Scientist: The target is a NinB family protein, with this sequence: MKQVFRIISESVMKHCFTEIVKQYESGQVCSVVITDKNETRTQAQNRLYWLWLKQIKDKTGQDDDDLHVMFKRLFLAKIYARDDGEMAQLFESLNTLKRQPNYEQQVALPFAKRFLTTTQATTAQFSEYLNEIEVWAFKNGIALSIPDDLKWIKDDEKISIS

The starting design is a 92-residue minibinder: MSKKAKKILSDVDFTNSVFVSVVQNLSVSAFADIRESNDKLMAALMDMAENSKDVSDDEKKAIKKRIEKNKKELLKAAAKKRKEDEAEEALS

Predicted structure:
């Protein structure tokens, strides 16, 4: 796993040092890269996404890979089907198989893992996906936080007018 | 072959492998649903090829040919499964 810290405050700097010490004490060999090149919006959205999955895992005990698949099936499938008629046809064609034994394991999960990749999402689609997760977390009593170095993602979304 | 055509062919073959597995593990009475779903999925994948500017006419033809070959293989797997079930029932 790659961790990124955008050192914009003393708080983030201290967190970064804590993680470096933690890795050294664990005995894991790691590399640290210091750069003046900032994350793209896509990279920052992806990092925020996985941070939120971890926050949900920490509060619920659900595995973050299971949460990943669950959220993709709950929210990303709907976004892709709305924006891509061919994806809509693909997912609709699976509905006739829902009555079959082992549908979940033999059909639904393999197709979700194959076709519901977050790497294909536009920044607009990913923003909508993150908003759906945030609403879901609120409804489930889970307070998600945005680290200071990622707050600019939400600022840009509040300015954007559809 | 273009990256887009290769991906679509890979998705066609992935879909076929799922349906062959489904045929092996489902009752014979479900074959009509299996065929209908497979036909719809293959049509969706072919539409992705037809609507892509990155897929040549020759590549579209190759994808159509692969879909038809895979459909024949699925029907053979279904027929084989039916014969195996009939033979097993006759022994019980």

How does it sit on the target?

Colleague: Every structure and every effect on binding we discuss is computed, not measured. Two binder helices lie against a mostly helical patch. On helix 1, F14, T15 and V18 gather around target F111, F19 meets target L97, and S10 and D11 make polar contacts with target R114. On helix 2, L41 rests against target L90, S93, L94 and F111, while binder D33, S37 and N51 add polar contacts.

Scientist: What does D33->M do?

Colleague: It is predicted to bind worse, so the starting design remains the current lead. Binder D33 forms a salt bridge with target R99, whereas the methionine variant cannot be placed reliably, which leaves the cause unclear.

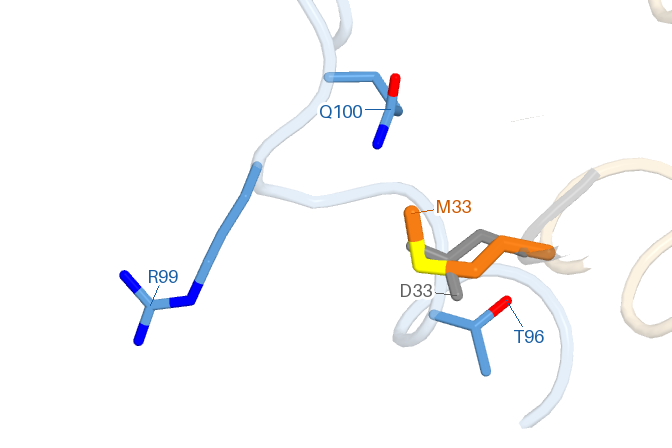
D33->M near target T96, R99 and Q100, with the old side chain gray, the new one orange and target residues blue. Each close-up shows one of several predicted models, with close polar atoms joined by dashes; the discussion ignores those that don't recur across predictions.

Scientist: And D33->L, at the same position?

Colleague: It comes out about level in the prediction and is not kept. Leucine gives up the salt bridge and only grazes target T96, L97 and Q100, while binder N25 gains a hydrogen bond to target Q106. The bridge therefore seems dispensable.

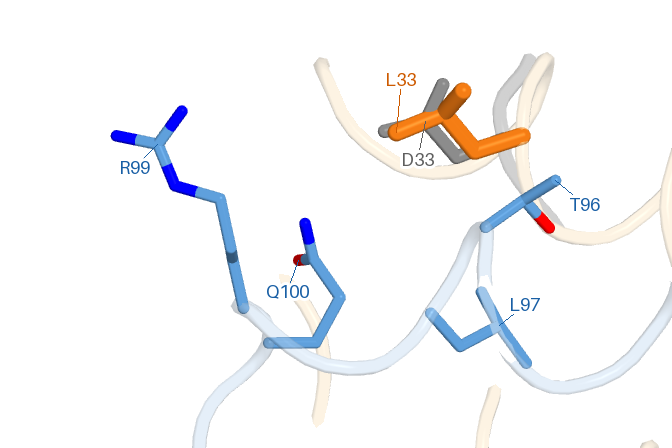
D33->L beside target T96, L97, R99 and Q100.

Scientist: How about D47->N, further along helix 2?

Colleague: The calculation favors it, and it becomes the current lead. Aspartate hardly reaches target E86 and Q89, but asparagine hydrogen-bonds to Q89, and binder I34 now contacts target L97. Removing a negative charge near E86 may also help.

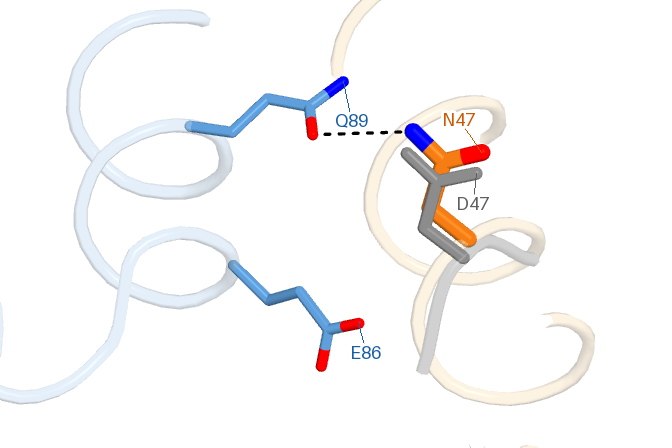
D47->N with target E86 and Q89.

Scientist: With N47 in place, what does N25->T give?

Colleague: Predicted binding is essentially unchanged, so the edit is left out. At the end of helix 1, threonine turns a faint contact with target Q106 into a hydrogen bond. Such a bond may merely replace one made to water.

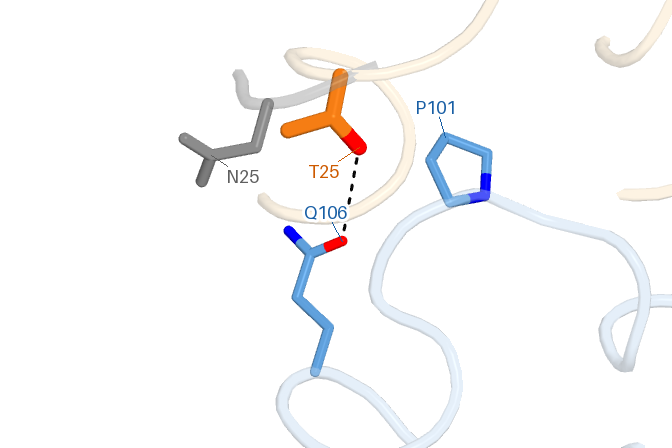
N25->T near target P101 and Q106.

Scientist: What about S10->Y in helix 1?

Colleague: It underperforms in silico. Serine makes both backbone and side-chain hydrogen bonds with target R114, while tyrosine just leans against it. Binder N47 gains contact with target E86, but binder I34 loses target L97, and binder K7 approaches the similarly charged R114. The lost hydrogen bonding is a plausible cause.

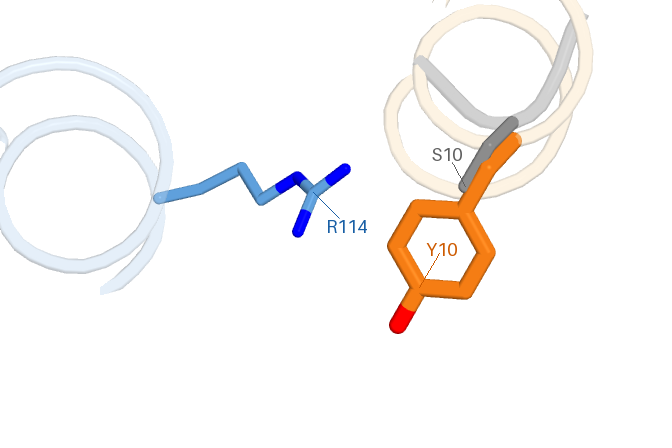
S10->Y beside target R114.

Scientist: And M48->G in helix 2?

Colleague: That is expected to reduce affinity. Methionine lies against target E86, which glycine scarcely reaches. Glycine also tends to destabilize helices, so both packing and rigidity may suffer.

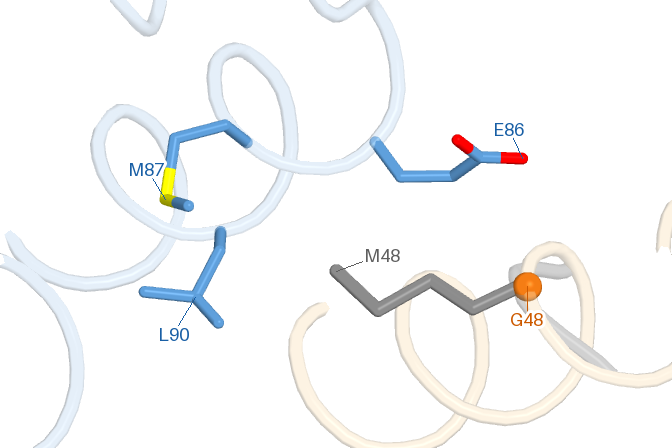
M48->G with target E86, M87 and L90.

Scientist: How do V18->F and A30->H fare together, one on each helix?

Colleague: The variant comes out far behind in the prediction. Binder position 18 trades target F111 for V107 and P110. Binder F14 and T15 also lose F111, and F14 loses P110. Binder H30 contacts and hydrogen-bonds to target Q100, which alanine only brushes, and binder S37 gains a bond to target T96. The bulky ring at 18 may disrupt the hydrophobic cluster, but neither edit is tested alone.

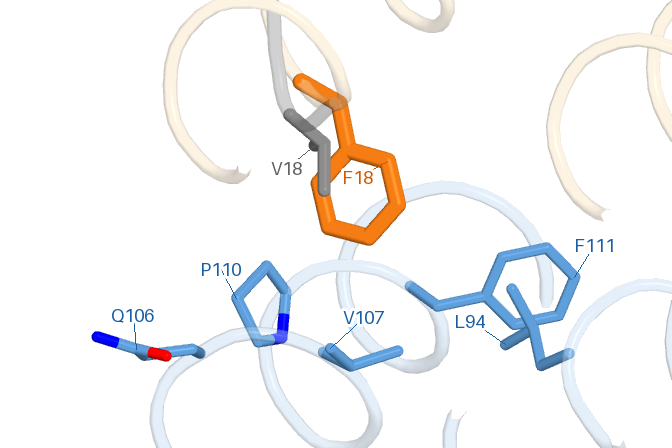
V18->F among target L94, Q106, V107, P110 and F111.

Scientist: Back at position 10, what does S10->D do?

Colleague: It is disfavored by the calculation. Aspartate keeps the backbone hydrogen bond with target R114 but loses the other, and no salt bridge appears despite the opposite charges. Binder I34 again loses target L97. Both replacements suggest that serine's small hydroxyl side chain suits this spot.

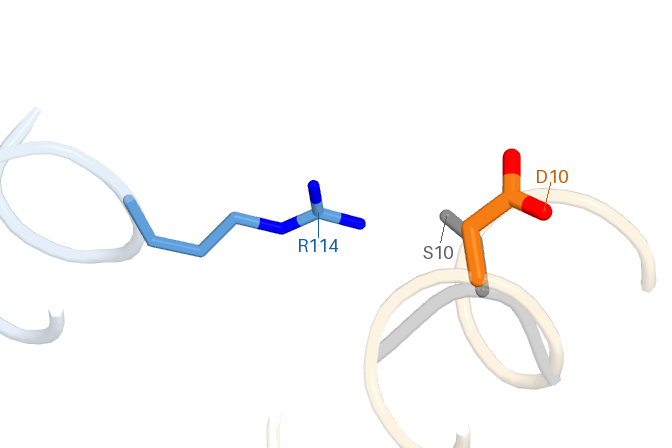
S10->D next to target R114.

Scientist: What happens with S37->M?

Colleague: It is predicted to bind far worse. In the middle of helix 2, serine hydrogen-bonds to the backbone of target S93 and touches L97. Methionine yields no dependable pose, perhaps because it is too long for so close an approach and cannot donate that bond.

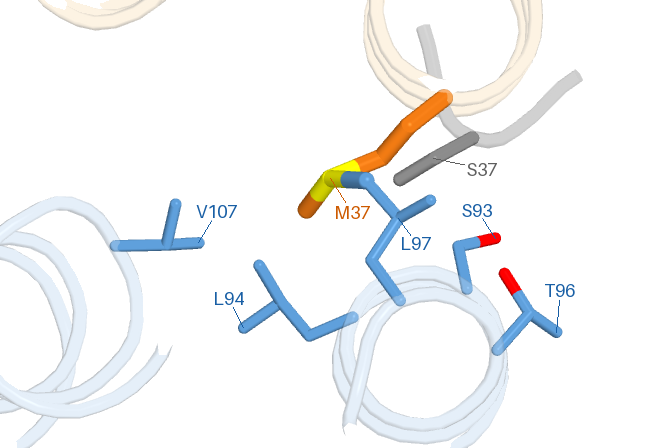
S37->M amid target S93, L94, T96, L97 and V107.

Scientist: Suppose F19->M is paired with N25->T, both in helix 1?

Colleague: The pair outperforms the current lead in silico, and both edits are kept alongside N47. Methionine retains phenylalanine's contact with target L97, and T25 again hydrogen-bonds to target Q106. Binder S21 gains a backbone hydrogen bond with Q106 and binder V22 settles against it, although binder K7 nears target R114. Since N25->T alone changes little, the flexible methionine probably matters, by itself or together with threonine.

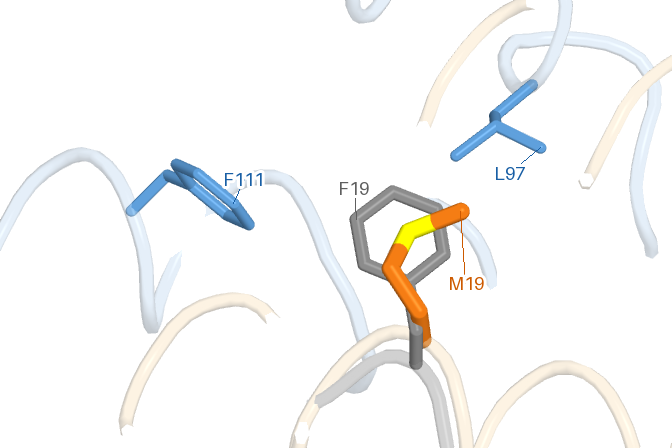
F19->M with target L97 and F111.

Scientist: What of I34->E with A43->Q, both in helix 2?

Colleague: They are strongly disfavored by the calculation, with no trustworthy placement. Beforehand, I34 lies on target L97 and A43 just skims target Q89. A charge beside that leucine could be costly, though the effects of the edits cannot be separated.

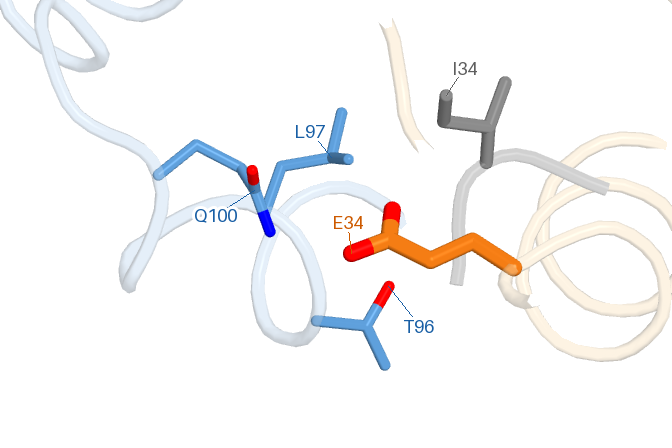
I34->E laid onto the earlier design's pose, near target T96, L97 and Q100.

Scientist: And S21->N in helix 1 with A44->L in helix 2?

Colleague: Together they are expected to reduce affinity sharply. S21 has its backbone bond with target Q106 and A44 fits against target Q89 and L90, but the variant's arrangement is uncertain. Leucine may crowd a space sized for alanine, yet asparagine could also be responsible.

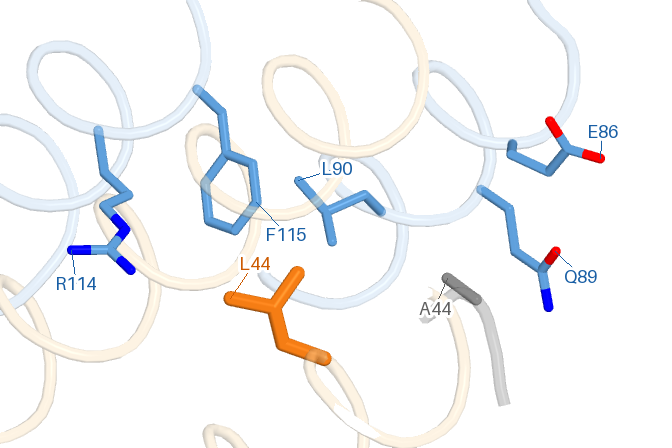
A44->L laid onto the earlier design's pose, with target E86, Q89, L90, R114 and F115.

Scientist: How does V28->A do, at the start of helix 2?

Colleague: It comes out ahead in the prediction and is carried forward. Neither valine nor alanine has a consistent contact with the target, so the contacts do not explain the gain.

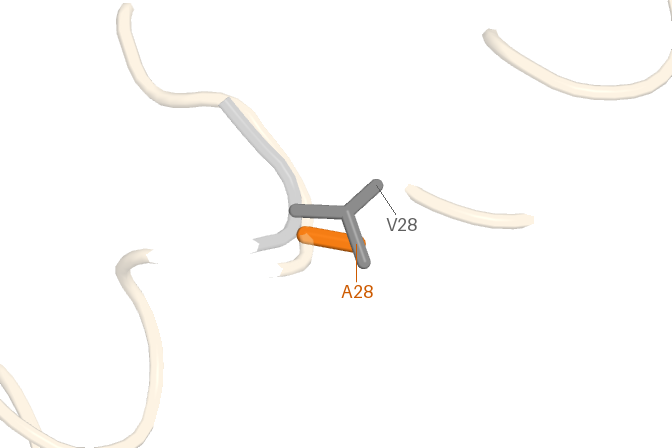
V28->A, with no target residue close enough to be drawn.

Scientist: Returning to position 19, what does M19->D give?

Colleague: That variant falls far behind in the prediction, so methionine stays. In the current lead it rests against target L97 and F111, whereas the aspartate variant has no reliable placement. A short, charged side chain probably pays heavily for shedding water beside these hydrophobic residues, which offer it no polar partner.

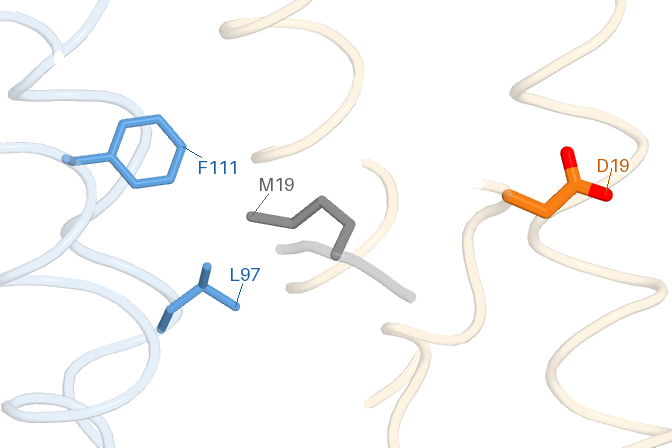
M19->D laid onto the earlier design's pose, beside target L97 and F111.

Scientist: What about V22->L in helix 1?

Colleague: This variant is predicted to bind better and becomes the current lead. Valine contacts only target Q106, while the longer leucine also reaches L97 and V107, probably burying more hydrophobic surface. Elsewhere, binder D33 gains a hydrogen bond to target Q100, and binder S21 loses its backbone bond with Q106.

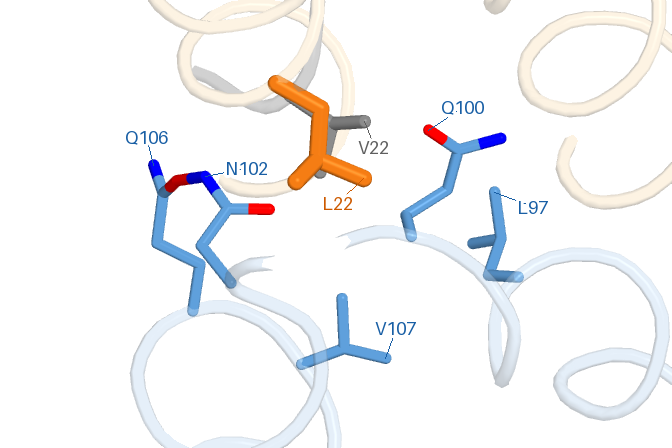
V22->L among target L97, Q100, N102, Q106 and V107.

Scientist: And T15->Y, on the same helix?

Colleague: It underperforms heavily in silico. Tyrosine keeps threonine's contact with target F111 and adds F115, while binder M48 gains target L90 and binder K7 moves away from target R114. However, binder F14 and V18 both lose F111. The large ring seems to make its contacts at its neighbors' expense.

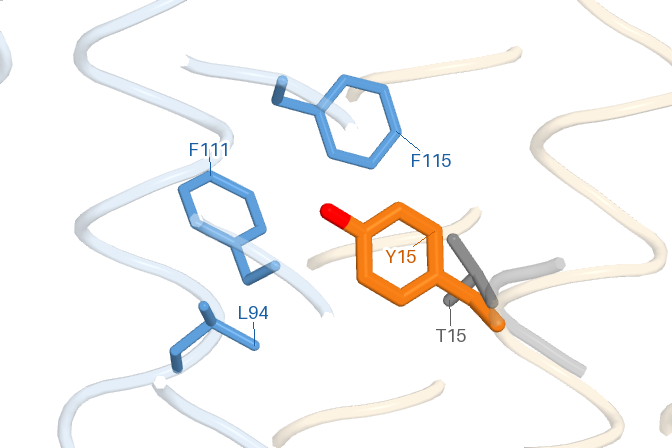
T15->Y with target L94, F111 and F115.

Scientist: Which design is best overall?

Colleague: The one carrying F19->M, V22->L, N25->T, V28->A and D47->N. It is predicted to bind far better than the start, with a confidently modelled interface. Its sequence is: MSKKAKKILSDVDFTNSVMVSLVQTLSASAFADIRESNDKLMAALMNMAENSKDVSDDEKKAIKKRIEKNKKELLKAAAKKRKEDEAEEALS

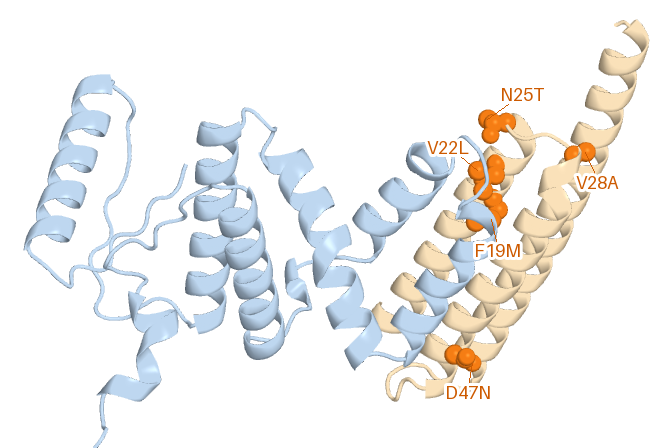
The final complex, with the target pale blue, the binder pale orange and the side chains that differ from the start as orange spheres.

Scientist: So what does this target want from a binder?

Colleague: The predictions favor closely fitted, mostly hydrophobic side chains over target L90, L94, L97, V107, F111 and F115. Binder F14, T15, V18 and L41 surround F111, while flexible M19 and L22 cover L97, and M48 provides a long side chain against target E86.

Around that core, they favor well-matched polar groups: binder S10 and D11 at target R114, small S37 at the backbone of target S93, and neutral N47 at target Q89. Binder S21 and T25 hydrogen-bond to target Q106, though an added bond alone need not improve predicted affinity.

They argue against a negative charge at binder position 19, bulk at 15 or 37, glycine at 48, and tyrosine or aspartate at 10. Larger side chains at 18 or 44 and a charge at 34 also look risky, although that evidence comes only from paired edits.